The target is hemerythrin.

Target sequence: MSLIKWNDSFSVKVAEIDKQHQKLIVMINDLNDAMKQGKGKDVLGKIINGLVEYTATHFKTEENYFKQFNYPQALAHKKEHDAFVQKVSEFKDEFEKGKISLTLEVMKFLSDWLRNHIKGTDKHYSQFFNEHGLK

Starting minibinder sequence: MPEEVKKLMEEFKKIVENAMKNGKESEEEMARAAEYYFAESMEYIFEYAEENGLDDGEVSRIIERVAKFFNRQFEIFQEYLKARQ

All structures and binding changes described here are computed predictions, not measurements.

## Design 1: positions 36, 42, 43 and 63

With isoleucine in place of the binder's Tyr36, phenylalanine in place of Met42, aspartate in place of Glu43 and leucine in place of Ile63, predicted affinity goes down sharply. The shorter Asp43 keeps a salt bridge to target Lys36 but loses the packing and the hydrogen bond to target Asn32. Ile36 shifts from target Lys36 to Gln37 and Gly38, Phe42 meets target Met107 as binder Phe38 leaves it, and Leu63 remains peripheral. Weaker contact around target Lys36 may contribute, though no substitution is isolated.

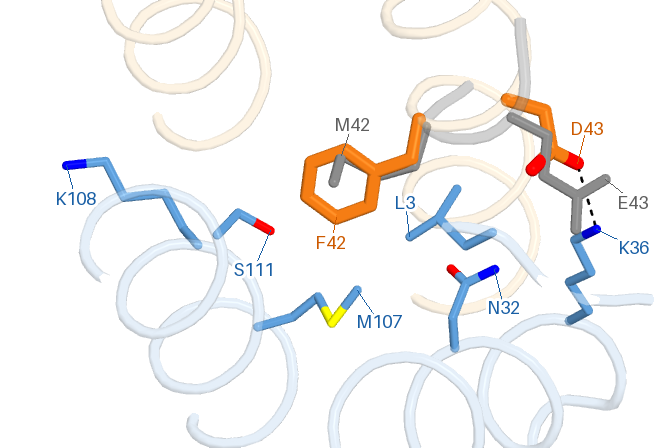
Phenylalanine in place of Met42 and aspartate in place of Glu43, with target Leu3, Asn32, Lys36 and Met107 (old side chains gray, new ones orange, target residues blue). Throughout, dashed lines are the polar contacts of just the one model drawn; only those that persist from model to model count as bonds in the text.

## Design 2: position 59

Isoleucine in place of Val59 on the binder moves predicted binding up from the starting design. Both side chains rest against target Arg115, and binder Ala67 now meets target Lys108. The extra carbon may cover the arginine's aliphatic stem more fully. Ile59 is carried forward into the running best.

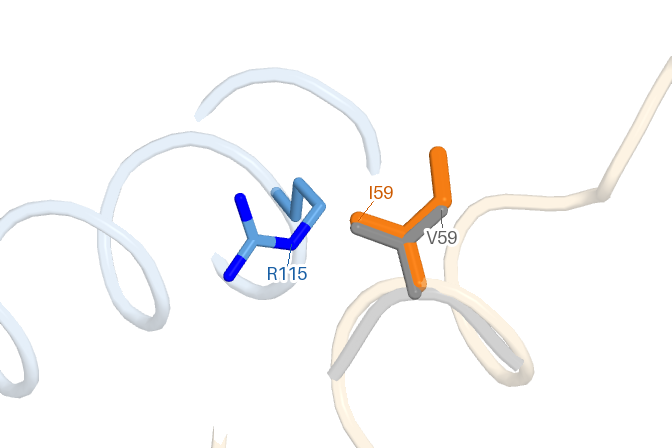
Isoleucine in place of Val59, beside target Arg115.

## Design 3: position 42

For the variant with leucine in place of the binder's Met42, computed affinity declines. Leucine keeps the contact with target Leu3 and adds Met107, while binder Ser60 loses its hydrogen bond to target Arg115. A branched side chain may fit here less well than flexible methionine, which is retained.

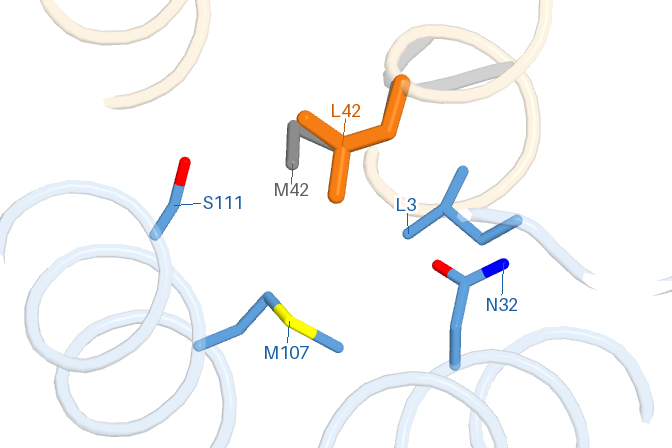
Leucine in place of Met42, with target Leu3, Asn32, Met107 and Ser111.

## Design 4: position 70

In terms of predicted binding, tyrosine in place of the binder's Phe70 is neither a gain nor a loss. Either ring only grazes target Leu104, and the added hydroxyl finds no partner on the target. Phe70 stays.

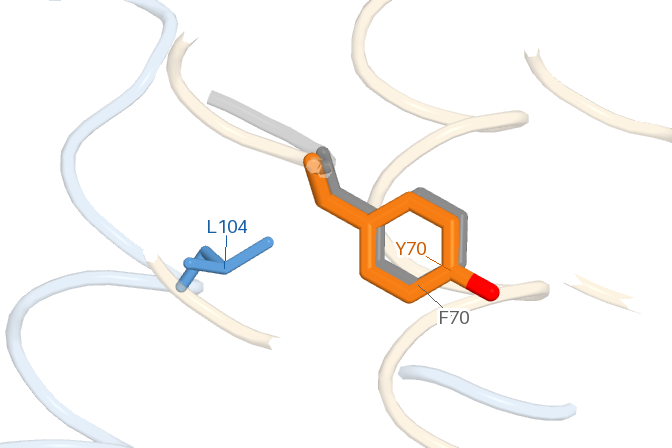
Tyrosine in place of Phe70, near target Leu104.

## Design 5: position 46

Within the binder, methionine in place of Phe46 increases modelled affinity for the target. Both residues lie against target Leu3 and Ile4, so the contacts do not explain the gain. A flexible chain may follow this hydrophobic loop more closely than a rigid ring. Met46 joins the running best.

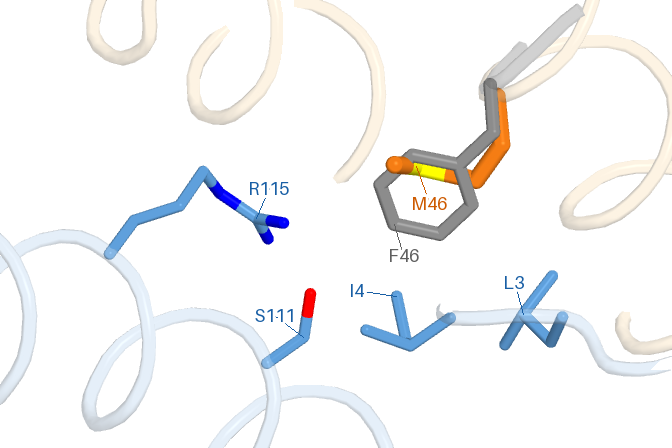
Methionine in place of Phe46, with target Leu3, Ile4, Ser111 and Arg115.

## Design 6: position 34

The variant with isoleucine in place of the binder's Ala34 looks, as modelled, like neither a better nor a worse binder than the running best. Isoleucine settles against target Leu104, which alanine hardly reaches, but binder Glu35 loses its own contact there. The two effects may cancel, and Ala34 is kept.

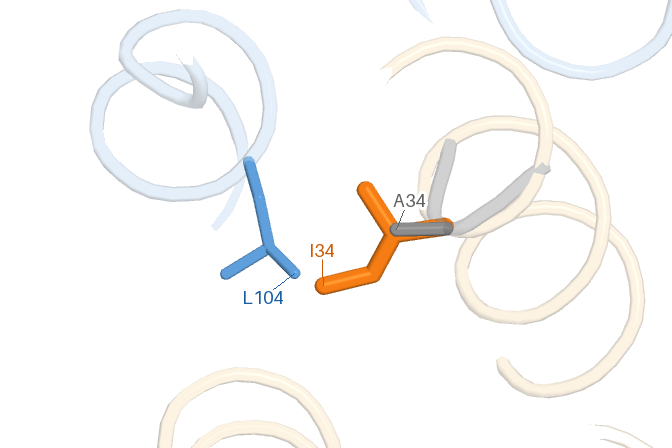
Isoleucine in place of Ala34, beside target Leu104.

## Design 7: position 39

Predicted affinity for the variant with threonine in place of the binder's Ala39 goes down. Threonine adds target Asn32 to alanine's contacts with target Met35 and Lys36, but binder Tyr36 comes away from that lysine. The site may be too tight for a β-branched residue, which is also less suited to a helix. Ala39 stays.

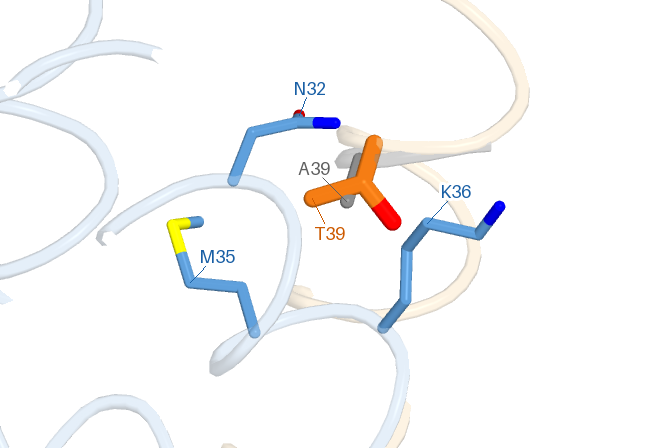
Threonine in place of Ala39, with target Asn32, Met35 and Lys36.

## Design 8: positions 32, 42, 64 and 74

On the binder, tyrosine in place of Arg32, glutamine in place of Met42, methionine in place of Glu64 and leucine in place of Phe74 bring predicted binding down. Met64 still touches target Lys108 but cannot form the salt bridge, and Leu74 loses target Ile100. Tyr32 keeps the contact with target Gly38. Gln42 gains a hydrogen bond to target Asn32 while setting a polar group near hydrophobic target Leu3. The effects cannot be separated, and none of the substitutions is kept.

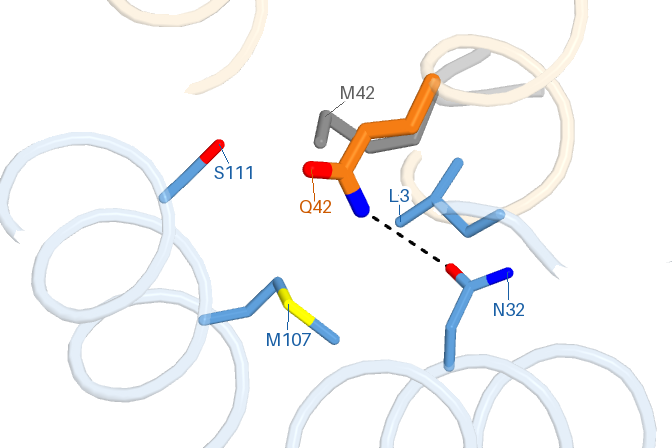
Glutamine in place of Met42, with target Leu3, Asn32, Met107 and Ser111.

## Design 9: position 71

With leucine in place of the binder's Asn71, computed affinity holds steady. Asparagine only skims target Leu104, whereas leucine lies against both Leu104 and Glu105. The added contact brings no evident benefit, so the running best is unchanged.

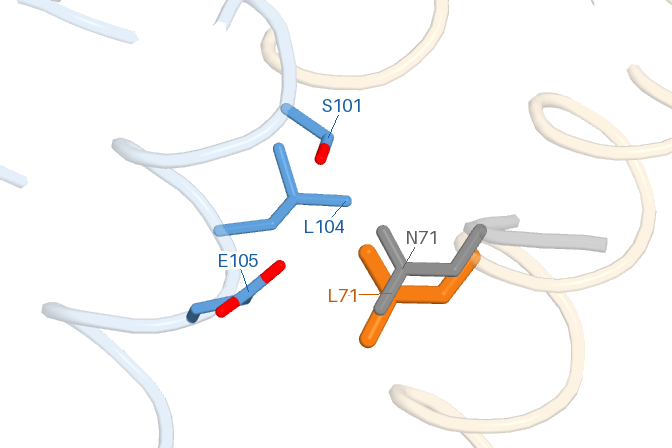
Leucine in place of Asn71, with target Ser101, Leu104 and Glu105.

## Design 10: positions 31, 64, 67 and 71

In terms of predicted binding, combining methionine in place of the binder's Ala31, aspartate in place of Glu64, phenylalanine in place of Ala67 and leucine in place of Asn71 is an improvement over the running best. Met31 spans target Ile100, Ser101 and Leu104, where alanine scarcely reached Ile100. Phe67 covers target Leu104 and Glu105 as well as Lys108, and Asp64 preserves the salt bridge to that lysine. Leu71 only brushes target Ser101.

Replacing two alanines with large nonpolar residues plausibly buries more surface around target Leu104, although no single substitution can be credited. All four are carried forward.

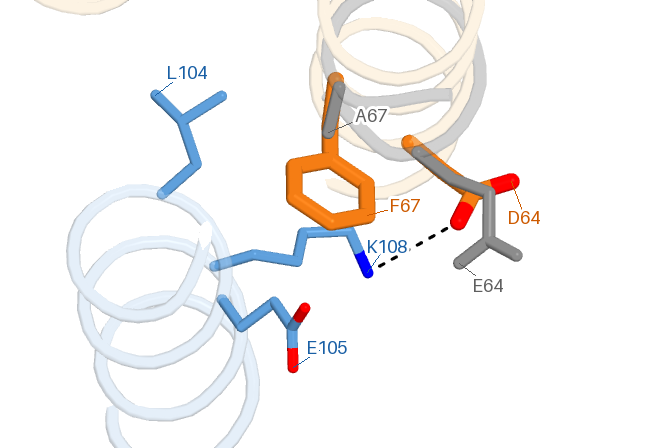
Phenylalanine in place of Ala67 and aspartate in place of Glu64, with target Leu104, Glu105 and Lys108.

## Design 11: positions 27, 31, 35 and 59

Within the binder, lysine in place of Glu27, phenylalanine in place of Met31, valine in place of Glu35 and aspartate in place of Ile59 greatly decrease predicted affinity. Lys27 loses target Ile100, Phe31 retains only that residue, and Val35 loses target Thr103. Asp59 makes no stable contact despite carrying the opposite charge to target Arg115, which suggests that this position favors nonpolar packing. The whole binder also shifts, obscuring individual effects, and the set is discarded.

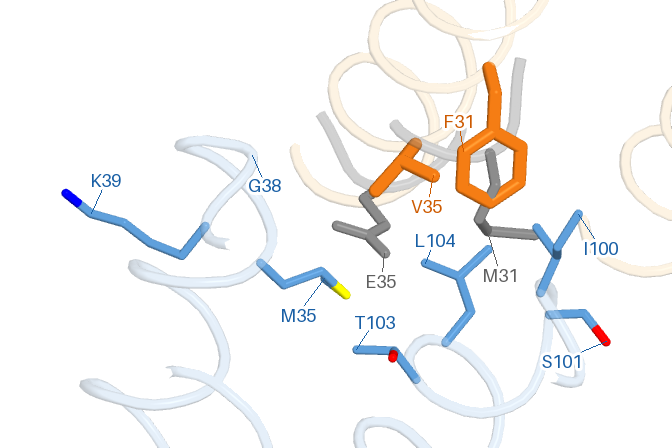
Valine in place of Glu35 and phenylalanine in place of Met31, with target Met35, Ile100, Ser101, Thr103 and Leu104.

## Design 12: position 71

The variant with methionine in place of the binder's Leu71 is predicted to bind neither better nor worse than the running best. Methionine reaches target Ser101 and Leu104, where leucine makes only glancing contact with Ser101. Again, extra packing from this position seems to matter little, and Leu71 remains.

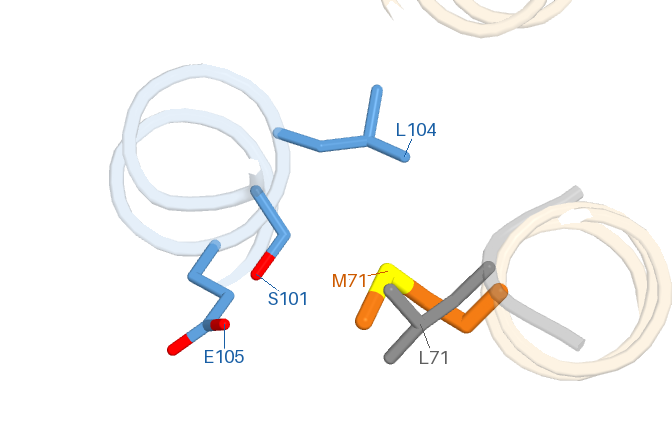
Methionine in place of Leu71, with target Ser101, Leu104 and Glu105.

## Design 13: positions 35, 46, 64 and 67

With methionine in place of the binder's Glu35, asparagine in place of Met46, and glutamate in place of both Asp64 and Phe67, predicted affinity goes down. Asn46 trades packing against target Leu3 and Ile4 for hydrogen bonds to the target's Leu3 backbone and Arg115. Glu67 gives up target Leu104 and Glu105, and Glu64 lacks the salt bridge to target Lys108. The new methionine does add a contact with target Leu104. Lost nonpolar coverage may outweigh these gains, and the set is not kept.

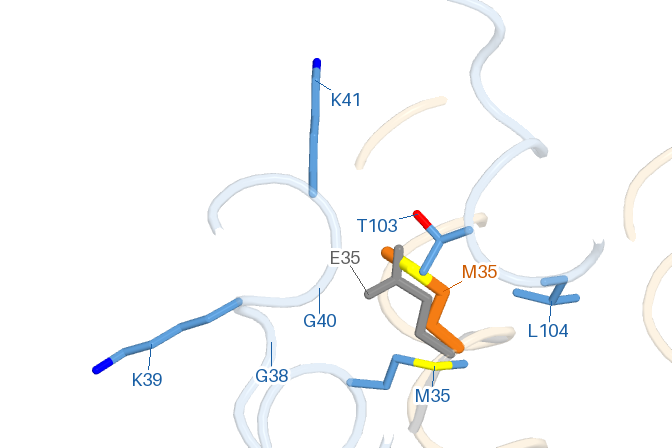
Methionine in place of the binder's Glu35, with target Met35, Thr103 and Leu104.

## Design 14: position 64

Glutamine in place of Asp64 on the binder leaves predicted binding flat. Glutamine stays against target Lys108 and replaces the salt bridge with a hydrogen bond. A neutral polar partner thus appears sufficient for this lysine, though Asp64 is retained.

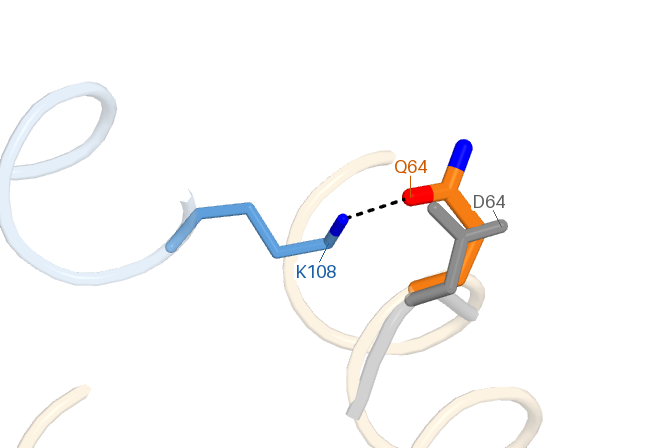
Glutamine in place of Asp64, beside target Lys108.

## Design 15: positions 34, 36, 38 and 40

For the variant with glutamate in place of the binder's Ala34, histidine in place of Tyr36, tyrosine in place of Phe38 and lysine in place of Glu40, computed affinity holds steady. Glu34 gains a hydrogen bond to target Ser101, His36 bonds to the target backbone at Met35 and Lys36, and Lys40 leans on target Lys36. Tyr38 keeps the ring's contacts with target Met35, Leu104 and Met107. Meanwhile, binder Met31 loses target Ser101 and Leu104, and binder Met46 loses target Ile4, perhaps offsetting the new bonds. The running best stands.

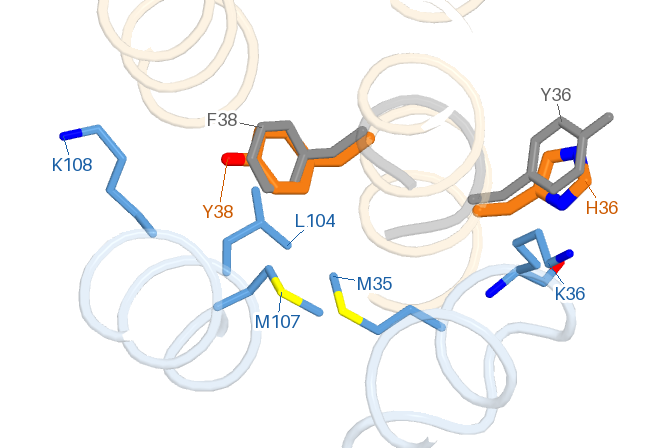
Tyrosine in place of Phe38 and histidine in place of Tyr36, with target Met35, Lys36, Leu104 and Met107.

## Design 16: position 60

In terms of modelled binding, alanine in place of the binder's Ser60 is neither a gain nor a loss. The hydrogen bond to target Arg115 disappears, leaving only a faint contact. That bond may be worth little in competition with water, or alanine's preference for helices may compensate. Ser60 stays.

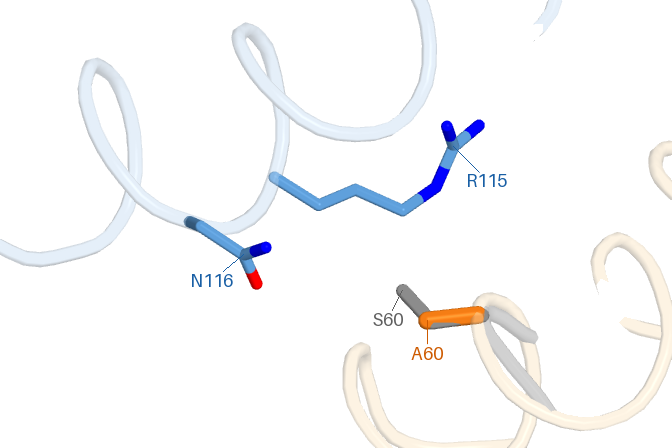
Alanine in place of Ser60, with target Arg115 and Asn116.

## Design 17: positions 38, 39, 43 and 64

Within the binder, glutamate in place of Phe38, leucine in place of Ala39, arginine in place of Glu43 and glutamine in place of Asp64 sharply decrease predicted affinity. The variant cannot be placed reliably on the target, so any explanation rests on the earlier contacts. Glu38 would bring charge among target Met35, Leu104 and Met107, Leu39 could crowd target Met35 and Lys36, and Arg43 would turn a salt bridge with that lysine into repulsion. Because Gln64 alone has little effect, the cause probably lies among the other three. None is kept.

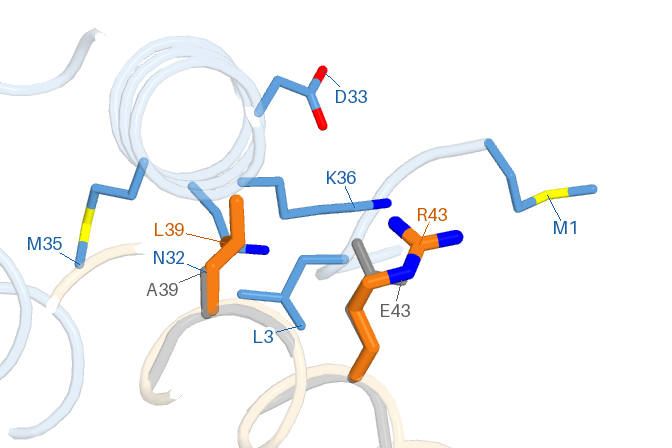
Arginine in place of Glu43 and leucine in place of Ala39, laid onto the earlier design's pose, with target Leu3, Asn32, Asp33, Met35 and Lys36.

## Design 18: position 71

The variant with tyrosine in place of the binder's Leu71 looks, as computed, about equal to the running best. Where leucine hardly meets the target, tyrosine lies against target Ser101 and Glu105 and hydrogen-bonds to both. The cost of removing water from these polar groups may cancel the benefit. Leu71 is kept.

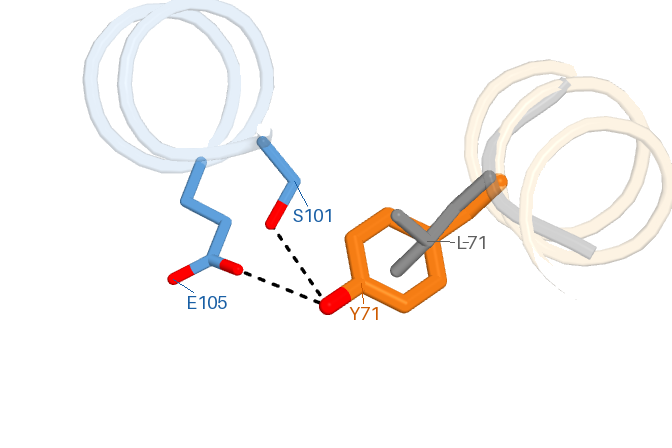
Tyrosine in place of Leu71, with target Ser101 and Glu105.

## Design 19: position 31

Predicted affinity for the variant with alanine in place of the binder's Met31 stays the same. This reversion gives up packing against target Ile100, Ser101 and Leu104, and binder Phe38 also loses target Leu104. However, binder Glu35 and Phe74 regain target Leu104 and Ser101, respectively, which may compensate. Met31 remains in the running best but appears unnecessary for the gain in design 10.

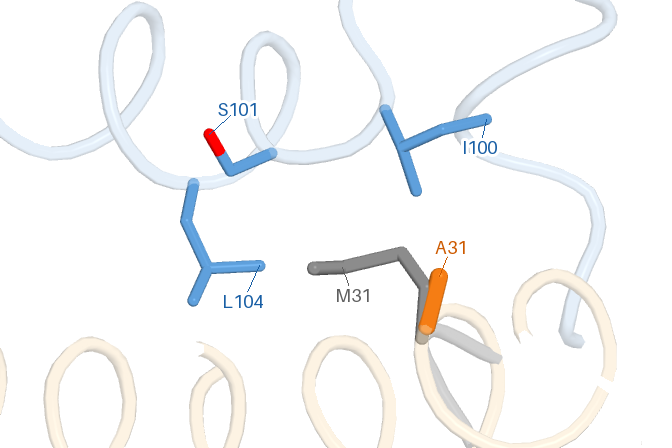
Alanine in place of Met31, with target Ile100, Ser101 and Leu104.

## The resulting binder

The overall best is design 10, which carries Met31, Met46, Ile59, Asp64, Phe67 and Leu71. It is predicted to bind far better than the starting design, and its interface is modelled with confidence.

Final sequence: MPEEVKKLMEEFKKIVENAMKNGKESEEEMMRAAEYYFAESMEYIMEYAEENGLDDGEISRIIDRVFKFFLRQFEIFQEYLKARQ

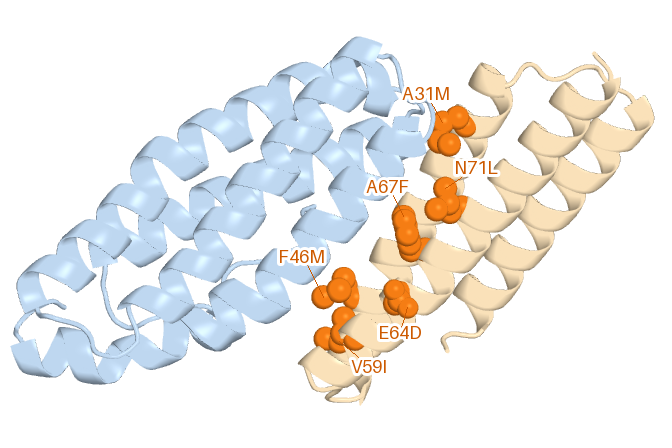
The whole final complex, with the target in pale blue, the binder in pale orange and the side chains that differ from the start as orange spheres.

## What hemerythrin asks of a binder

The predictions favor well-fitted nonpolar side chains on the binder's second and third helices. The clearest cases, each tested alone, are methionine at 46 against target Leu3 and Ile4, and isoleucine at 59 against target Arg115. Phenylalanine at 67, over target Leu104, Glu105 and Lys108, is the likeliest source of the remaining gain, since single changes at 31, 64 and 71 have little effect. It is never tested alone, however.

On the second helix, the favored designs keep an aromatic ring at 38 against target Met35, Leu104 and Met107, a small alanine at 39 and a flexible methionine at 42. They also keep glutamate at 43, reaching target Asn32 and Lys36, although the evidence for 38 and 43 comes only from combined substitutions. On the third helix, either an acidic or a neutral polar residue at 64 suits target Lys108. Binder positions 31, 34, 60, 70 and 71 tolerate the single substitutions tried, and added contacts there bring no predicted gain.

The predictions argue against threonine at 39 and leucine at 42. More tentatively, they also argue against shortening Glu43 or reversing its charge, and against placing charged or strongly polar side chains at the nonpolar positions 38, 46, 59 and 67.